The target is a HIT domain-containing protein from Microbacteriaceae.

Target sequence: MWWSENEWAALTDPLTCGMCADAHLDENEHSTLVASTATTHVRIARNQAHRGYCIVILREHVTDVGELSPEQLSAFWADAQRAGRAIQAVFDPRKIDYLVMGHRMPHLHCHVFPQHSSDDPKRNVDISDRSDDHSPLALREDARTLRHSWDEQSSSAG

Starting minibinder sequence: GRRRARLTFSPAARRAHRRSFRRALEREDPEERIARLEARFAELADDADREEGEELVDRFRRAWDAGDRDEMVEVLLEAFVLLVTARVRARR

Modelled complex:
């Protein structure tokens, strides 16, 4: 069963969107801030069932990839790519999956979802698997490490 | 801790939110926006917050009557701050 009309309206309205309200915060219920650019916030998720899992969240409330200008699209994916490089350097996954969905949270964001050697490659990605949630304190350590790696990706690109 | 009377947003965050609200206004009927504002403000528990919400709706109507789109966007930004702040205060 899809969201009720009122629920969907609240999710798709920047006035009431949860990501509009908290994506910029140092810490929130779901994640800790790693870095921000002019275009996005990059956050490490409390859910670390797949170690290194981050979320790249567009600052502007846009709910469909098709509504992005070419410049926004390029900047959004550049930030996702940089996050993936930073994750690779810190967590050394076998593969990084990039997922743009929106049926649970339509505010545009990309899940940067690491797959490790212990993961089953035949299982679909399940972002709701909460088998390893980290405390905010533990997540701050990860965020600091990942921010240093993030900064190095920009330097090496220069 | 916790928090305080009004949340603050950086200039960069405010610019991003203004773009979000301008986009929303371009795609909706202002009467629908007013109805949505009224519905959200009616849900606020605090009388002072509801009164501030009513004043924001009045400002939005006046801006719309004047064709002042920039002011309409500023009202929506203030409405957003009010609603987010009220939600945070309710959690203590």
């Amino acid at each position: 069963m899809w969201w009720s009309e009122n629920e969907w309206a609240a999710l798709t309205d920047p006035l009431t969107c949860g990501m509009c309200a908290d994506a910029h915060l140092d810490e929130n219920e779901h994640s800790t801030l790693v870095a921000s650019t002019a275009t996005t916030h990059v956050r490490i998720a409390r859910n670390q069932a797949h170690r290194g899992y981050c979320i790249v969240i567009l600052r502007e409330h846009v709910t469909d990839v098709g509504e992005l200008s070419p410049e926004q699209l390029s900047a959004f994916w550049a930030d996702a790519q940089r996050a993936g490089r930073a994750i690779q350097a810190v967590f050394d996954p076998r593969k990084i999956d990039y997922l743009v969905m929106g049926h649970r949270m339509p505010h545009l964001h990309c899940h940067v979802f690491p797959q490790h050697s212990s993961d089953d490659p035949k299982r679909n990605v399940d972002i709701s698997d909460r088998s390893d949630d980290h405390s905010p304190l533990a997540l701050r350590e990860d965020a600091r490490t990942l921010r240093h790696s993030w900064d190095e990706q920009s330097s090496s690109a220069g | 801790g916790r928090r305080r009377a009004r949340l603050t947003f950086s200039p960069a965050a405010r610019r991003a939110h203004r773009r979000s609200f301008r986009r929303a206004l371009e795609r909706e009927d202002p009467e629908e926006r007013i109805a949505r504002l009224e519905a959200r403000f009616a849900e606020l528990a605090d009388d002072a917050d509801r009164e501030e919400g009513e004043e924001l709706v009045d400002r939005f109507r006046r801006a719309w009557d004047a064709g002042d789109r920039d002011e309409m966007v500023e009202v929506l930004l203030e409405a957003f701050v009010l609603l987010v702040t009220a939600r945070v205060r309710a959690r203590r």

All structures and outcomes here are computed, and none has been tested by experiment.

## Variant 1: positions 21 and 24

Swapping phenylalanine 21 to leucine and alanine 24 to leucine, both in the binder's first helix, is predicted to be damaging. Phe21 rests against the target's Pro14 and Leu15, while the smaller leucine reaches only Pro14. Ala24 also sits against Pro14, but its replacement just grazes these two residues. Nearby, the binder's His17 gains contact with Pro14, Ser20 loses it, Arg19 stops leaning on target Glu60, and Arg23 loses its salt bridge to target Glu67. The pair may shift how the helix sits. The starting design remains the parent sequence.

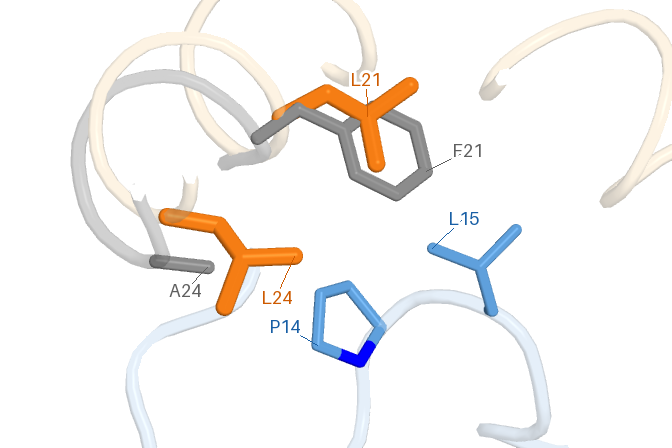
Phenylalanine 21 to leucine and alanine 24 to leucine, with old side chains in gray, new ones in orange and the target's Pro14 and Leu15 in blue. Dashes in these pictures mark polar contacts in a single prediction; the discussion ignores those that don't recur across predictions.

## Variant 2: positions 17 and 33

Histidine 17 to valine with arginine 33 to phenylalanine is predicted to be highly damaging. In the parent sequence, His17 on the first helix touches target Cys20, and Arg33 on the second forms a salt bridge with target Asp13. Phenylalanine offers that carboxylate neither a charge nor a hydrogen bond, which may contribute. The variant has no reliable modelled placement, so its contacts cannot be read. Both swaps are dropped.

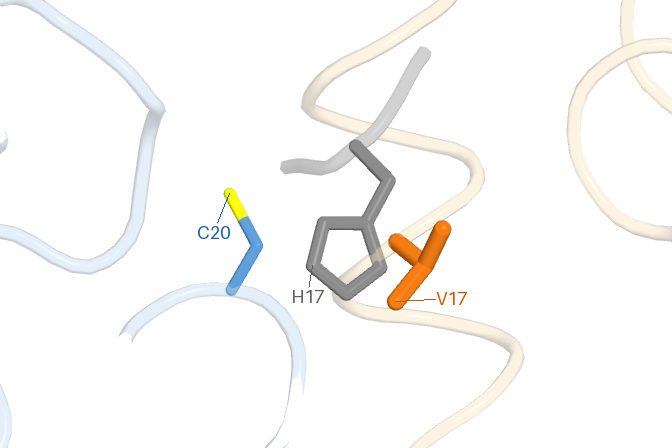
Histidine 17 to valine, shown with the target's Cys20.

## Variant 3: positions 21 and 87

Changing phenylalanine 21 to methionine and arginine 87 to phenylalanine is predicted to do severe damage. Met21 keeps the contacts with the target's Pro14 and Leu15. On the fourth helix, Arg87 brushes the target's Thr16 and Ala21, whereas Phe87 makes no lasting contact. Such small differences do not explain so large a loss, and the parent sequence stays.

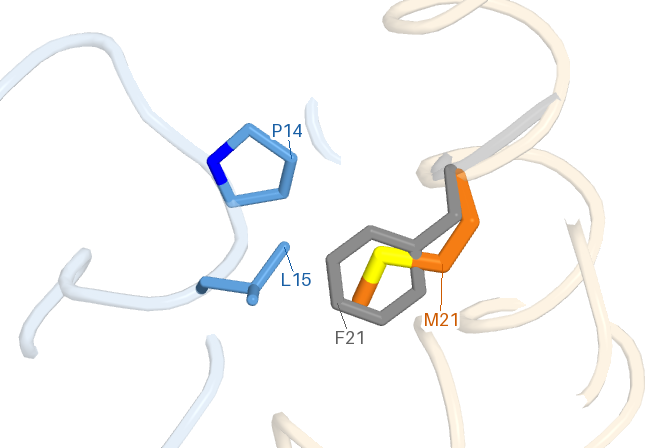
Phenylalanine 21 to methionine beside the target's Pro14 and Leu15.

## Variant 4: positions 12 and 33

Alanine 12 to arginine, together with arginine 33 to phenylalanine, is predicted to be very damaging, and no dependable binding geometry emerges. The binder's Ala12 lies just within reach of target Arg59, so an arginine there could bring like charges together. Phe33 again removes the salt bridge to target Asp13. Its presence in two poor variants casts suspicion on it, though it is not tested alone. Neither swap is kept.

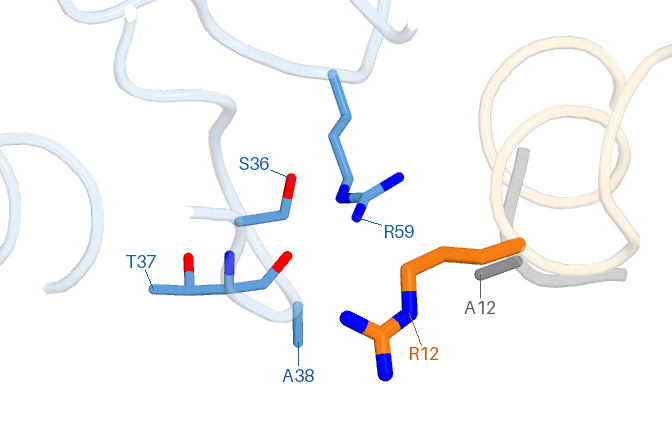
Alanine 12 to arginine with the target's Ser36, Thr37, Ala38 and Arg59.

## Variant 5: positions 17 and 19

The first-helix swaps histidine 17 to phenylalanine and arginine 19 to tyrosine are predicted to be strongly damaging. Phe17 only skims target Cys20, which histidine contacts fully. Tyr19 still lies against target Glu60 but cannot keep arginine's salt bridge. The binder's Ser20 also loses its packing against target His61, while Leu76 gains contact with target Leu15. Two bulky rings may fit this face poorly, and both are discarded.

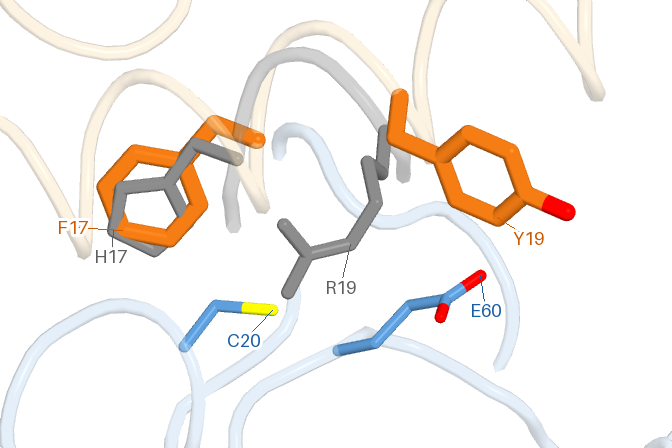
Arginine 19 to tyrosine and histidine 17 to phenylalanine near the target's Cys20 and Glu60.

## Variant 6: positions 80 and 83

Severe damage is predicted for phenylalanine 80 to tyrosine with leucine 83 to asparagine, both on the fourth helix. Phe80 covers the target's Leu15, Cys20 and Ala21. Tyrosine loses Ala21 and adds a hydrogen bond to the Cys20 backbone, while Asn83 trades leucine's packing on Leu15 for a hydrogen bond to its backbone. The binder's Arg23 also lets go of target Glu67, and Arg40 of target Thr16. Polar groups pay to shed water, and the new bonds probably fail to repay that on this nonpolar patch. The parent sequence is unchanged.

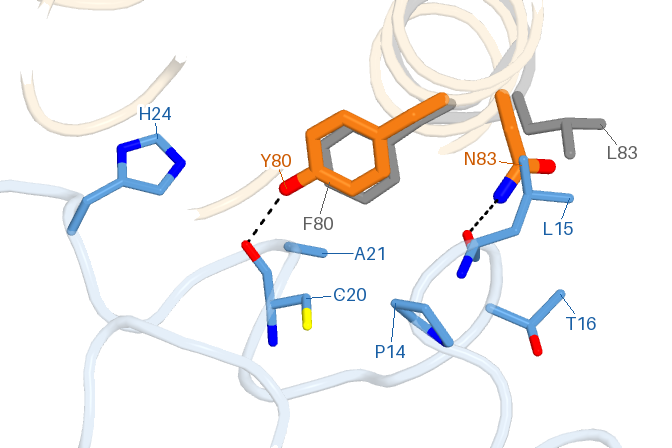
Phenylalanine 80 to tyrosine and leucine 83 to asparagine with the target's Pro14, Leu15, Thr16, Cys20, Ala21 and His24.

## Variant 7: positions 27 and 80

Arginine 27 to glutamine plus phenylalanine 80 to glycine is predicted to be highly damaging, leaving the binder's position on the target uncertain. Glutamine cannot form the salt bridge that Arg27, on the first helix, makes with target Glu67. Glycine removes the whole ring covering the target's Leu15, Cys20 and Ala21, and it also tends to weaken helices. The missing ring is a plausible cause, although the swaps are not separated. Neither goes forward.

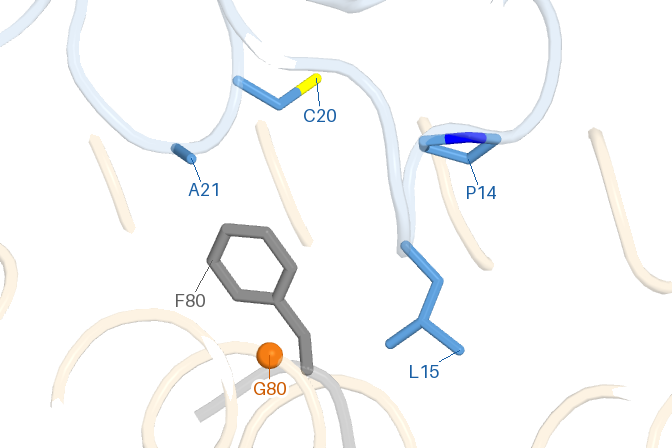
Phenylalanine 80 to glycine beside the target's Pro14, Leu15, Cys20 and Ala21.

## Variant 8: positions 17 and 19

Swapping histidine 17 to serine and arginine 19 to threonine is predicted to be tolerated. Ser17 gives up the contact with target Cys20, and Thr19 touches target Glu60 without a salt bridge. Both lost interactions therefore look dispensable, which suggests that variant 5 suffers from its rings more than from the missing charge. With no gain, the parent sequence stays.

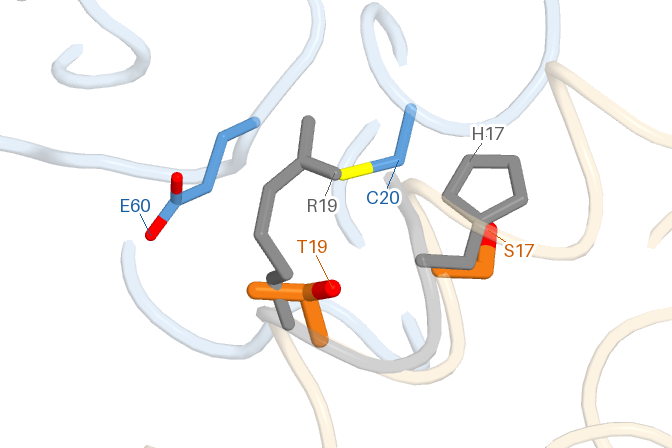
Arginine 19 to threonine and histidine 17 to serine near the target's Cys20 and Glu60.

## Variant 9: positions 12 and 83

Alanine 12 to proline and leucine 83 to methionine are predicted to be tolerated together. Pro12 grazes target Arg59 as alanine does, and it sits early in the helix, where proline is most easily accommodated. Met83 preserves leucine's nonpolar contact with target Leu15. The swaps bring no benefit and are not kept.

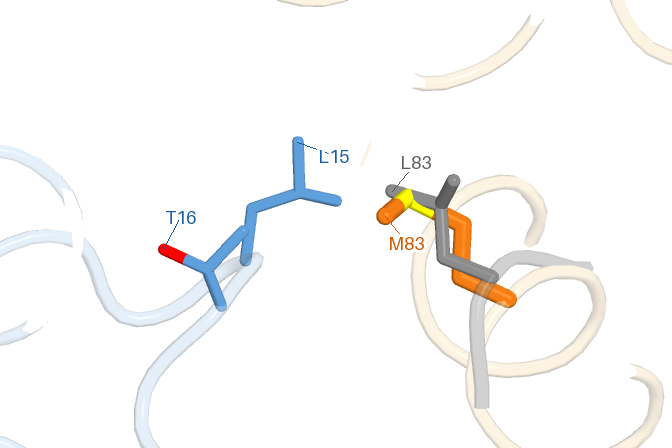
Leucine 83 to methionine with the target's Leu15 and Thr16.

## Variant 10: positions 17 and 27

Combining histidine 17 to arginine with arginine 27 to serine is predicted to be severely damaging. Arg17 keeps the contact with target Cys20 and adds a hydrogen bond to the backbone of target Arg59. Ser27 loses the salt bridge to target Glu67, as does the binder's Arg23, and Arg19 no longer rests on target Glu60. A long cation near Arg59 may unsettle the helix, but the contacts do not single out either swap. Both are dropped.

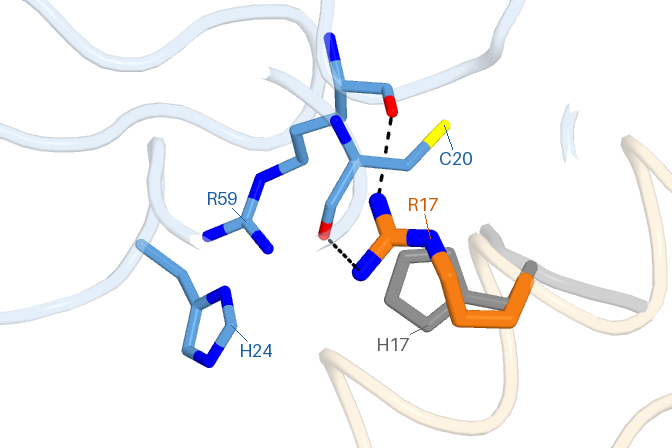
Histidine 17 to arginine with the target's Cys20, His24 and Arg59.

## Variant 11: positions 33 and 36

On the second helix, arginine 33 to isoleucine with arginine 36 to leucine is predicted to be very damaging, and the modelled placement becomes unreliable. Both arginines form salt bridges with target Asp13 in the parent sequence. The hydrocarbon replacements would leave that carboxylate without its polar partners, a likely source of the loss. The parent sequence stands.

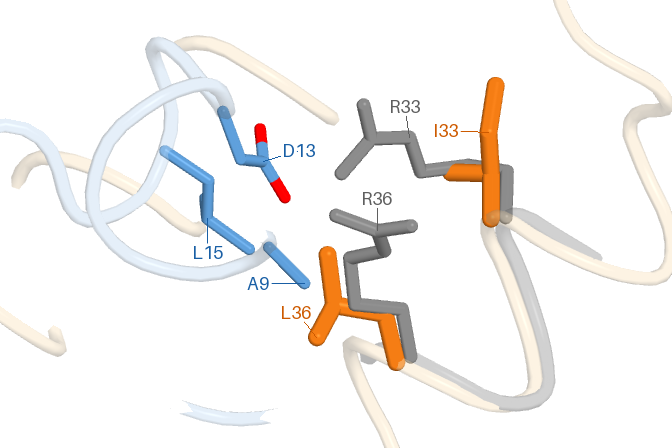
Arginine 36 to leucine and arginine 33 to isoleucine, laid onto the parent sequence's pose, with the target's Ala9, Asp13 and Leu15.

## Variant 12: positions 13 and 24

Changing alanine 13 to aspartate and alanine 24 to leucine is predicted to be advantageous. Where Ala13 only brushes target Arg59, the binder's new Asp13 forms a salt bridge with it and a hydrogen bond to target His41. The binder's Ala12 now settles against Arg59 and Ala16 against target Glu60, though Arg23 loses its bridge to target Glu67. Leu24 touches target Pro14 more lightly than alanine does. The complementary charge of the aspartate is the likelier source of the gain, but it is not tested alone. This variant becomes the parent sequence, with both swaps.

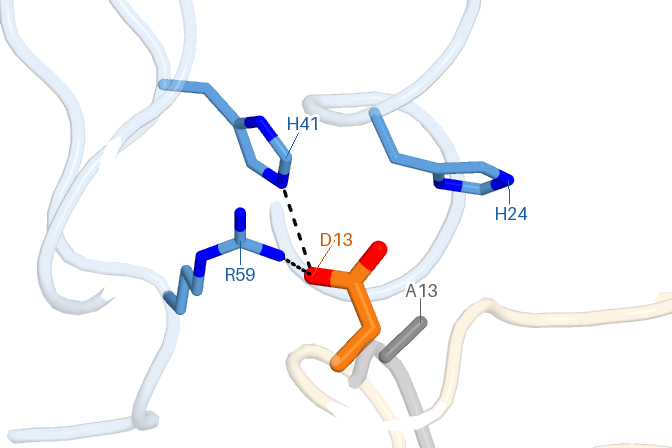
Alanine 13 to aspartate with the target's His24, His41 and Arg59.

## Variant 13: positions 27 and 33

Arginine 27 to glutamate with arginine 33 to tyrosine is predicted to be tolerated. Glu27 makes no stable contact, so the salt bridge to target Glu67 appears expendable here. Tyr33 replaces the bridge to target Asp13 with packing and a hydrogen bond. Since phenylalanine lacks that hydroxyl, its poor showing may reflect a need for a hydrogen-bond donor, although the accompanying swaps differ. The binder's Ala12 loses its packing on target Arg59, and Leu37 on target Leu15. Neither swap is adopted.

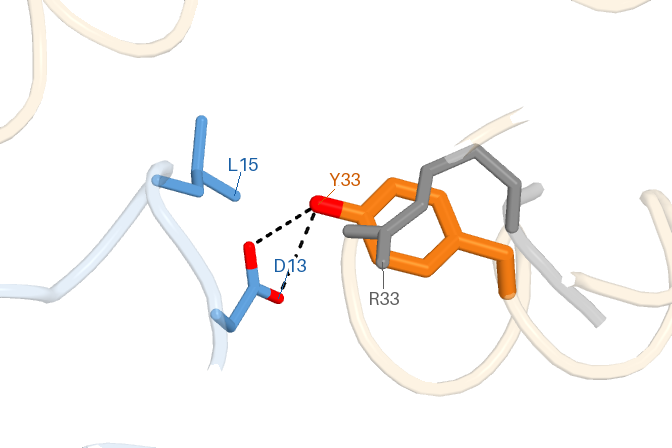
Arginine 33 to tyrosine beside the target's Asp13 and Leu15.

## Variant 14: positions 40 and 88

Arginine 40 to tyrosine and valine 88 to tyrosine are together predicted to be advantageous. Arg40, on the second helix, rests only on target Thr16. Tyr40 lies across the target's Asp13, Leu15 and Thr16 and hydrogen bonds to Asp13, while the binder's Leu37 and Leu83 lose their packing on Leu15. A ring with a polar tip suits this mix of hydrocarbon and carboxylate. Position 88, on the fourth helix, has no lasting target contact before or after, so Tyr40 is the more plausible contributor, though it is not isolated. Both swaps enter the parent sequence.

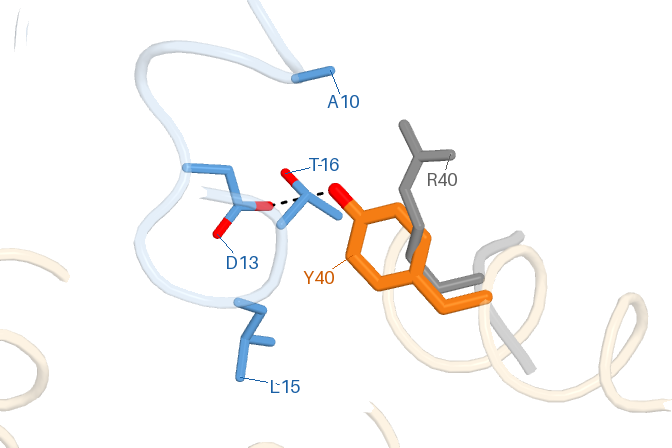
Arginine 40 to tyrosine with the target's Ala10, Asp13, Leu15 and Thr16.

## Variant 15: positions 7 and 8

In the binder's N-terminal loop, leucine 7 to valine with threonine 8 to arginine is predicted to be tolerated. Val7 skims the target's His24 and Leu25, where leucine has no consistent contact. Thr8 only grazes His24, and Arg8 hydrogen bonds to it through the backbone. Such peripheral contacts seem to add little, and the swaps are left behind.

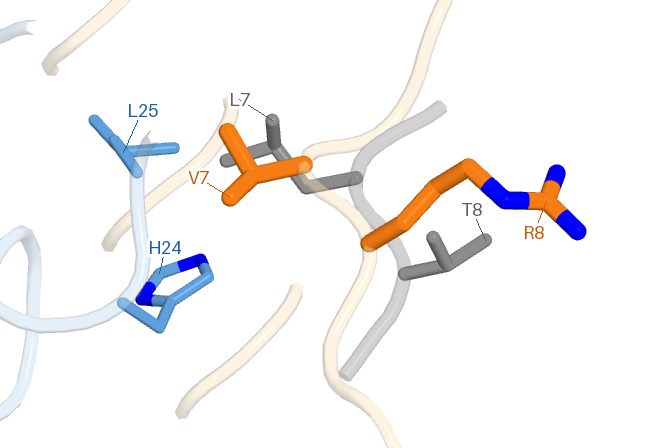
Threonine 8 to arginine and leucine 7 to valine near the target's His24 and Leu25.

## Variant 16: positions 14 and 21

Swapping arginine 14 to glutamine and phenylalanine 21 to leucine is predicted to make no real difference. Binder position 14, on the first helix, stays clear of the target either way. Leu21 keeps target Pro14 and loses Leu15, as in variant 1, but here without evident cost, perhaps because Tyr40 now also covers Leu15. The parent sequence is retained.

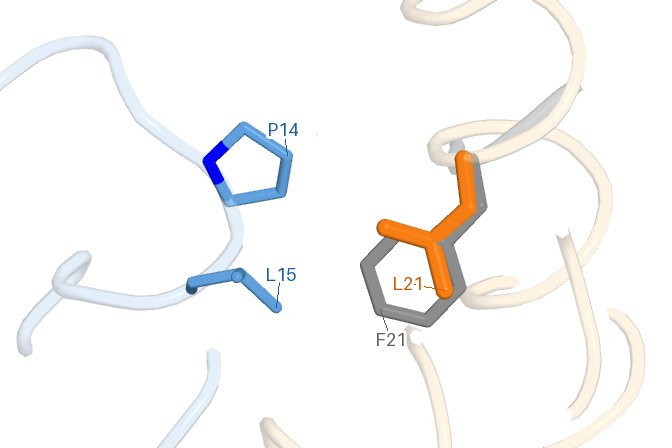
Phenylalanine 21 to leucine beside the target's Pro14 and Leu15.

## Variant 17: positions 5 and 21

Alanine 5 to glutamate with phenylalanine 21 to leucine is predicted to be tolerated. Position 5, in the binder's N-terminal loop, does not engage the target as either residue. Leu21 again holds only target Pro14. The binder's Leu24 now packs there too, and Leu83 regains target Leu15 as Arg33 loses it. Neighbouring side chains appear able to share this patch. Neither swap is carried forward.

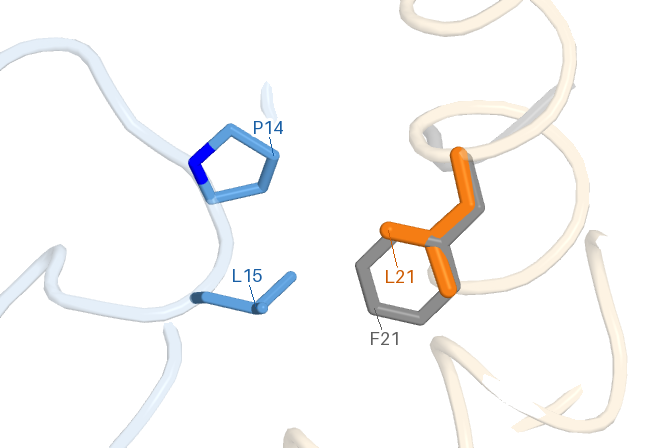
Phenylalanine 21 to leucine, shown with the target's Pro14 and Leu15.

## The resulting design

The best design is variant 14, which carries alanine 13 to aspartate, alanine 24 to leucine, arginine 40 to tyrosine and valine 88 to tyrosine. Its interface is modelled with confidence and is predicted to be far better than that of the starting design.

Final sequence: GRRRARLTFSPADRRAHRRSFRRLLEREDPEERIARLEAYFAELADDADREEGEELVDRFRRAWDAGDRDEMVEVLLEAFVLLVTARYRARR

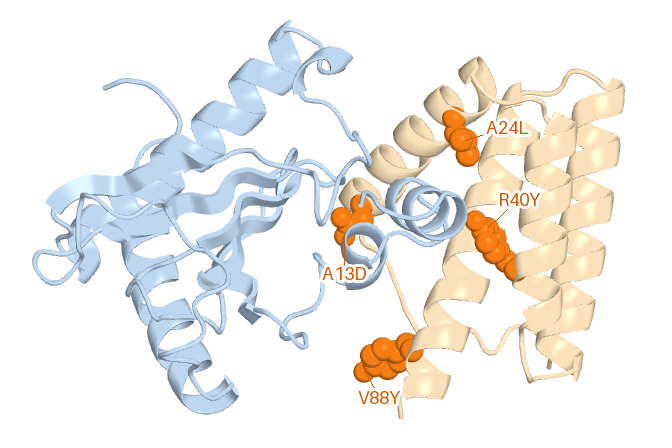
The whole final complex, with the target in pale blue, the binder in pale orange and side chains that differ from the start as orange spheres.

## What the target wants

The predictions favor nonpolar cover for the target's Pro14, Leu15 and Cys20. Binder Phe21 and Phe80 supply it, with Val84 against target Ala21 and Phe9 against target His24. Leucine can serve at position 21 in the improved design, and methionine at 83 in the starting one.

Around this patch, they favor matched polar partners. An aspartate at binder position 13 meets the target's Arg59 and His41. Target Asp13 is best served by hydrogen-bond donors, with arginine or tyrosine at binder position 33 and tyrosine at 40. Binder Ser20 and Arg23 hydrogen bond to the backbone of target His61, and Arg87 to that of target Leu15. Binder Arg19 and Arg23 pair with target Glu60, and Arg27 with Glu67, although the charges at 19 and 27 can each be lost in some combinations.

The computed outcomes argue against purely nonpolar side chains facing target Asp13, glycine at binder position 80, polar groups at 80 and 83 together, and rings at 17 and 19 together. Arginine at 12 or 17, close to target Arg59, is also suspect, as is methionine at 21 combined with phenylalanine at 87. Because every variant carries two swaps, these preferences are firmer for the pairs than for any single residue.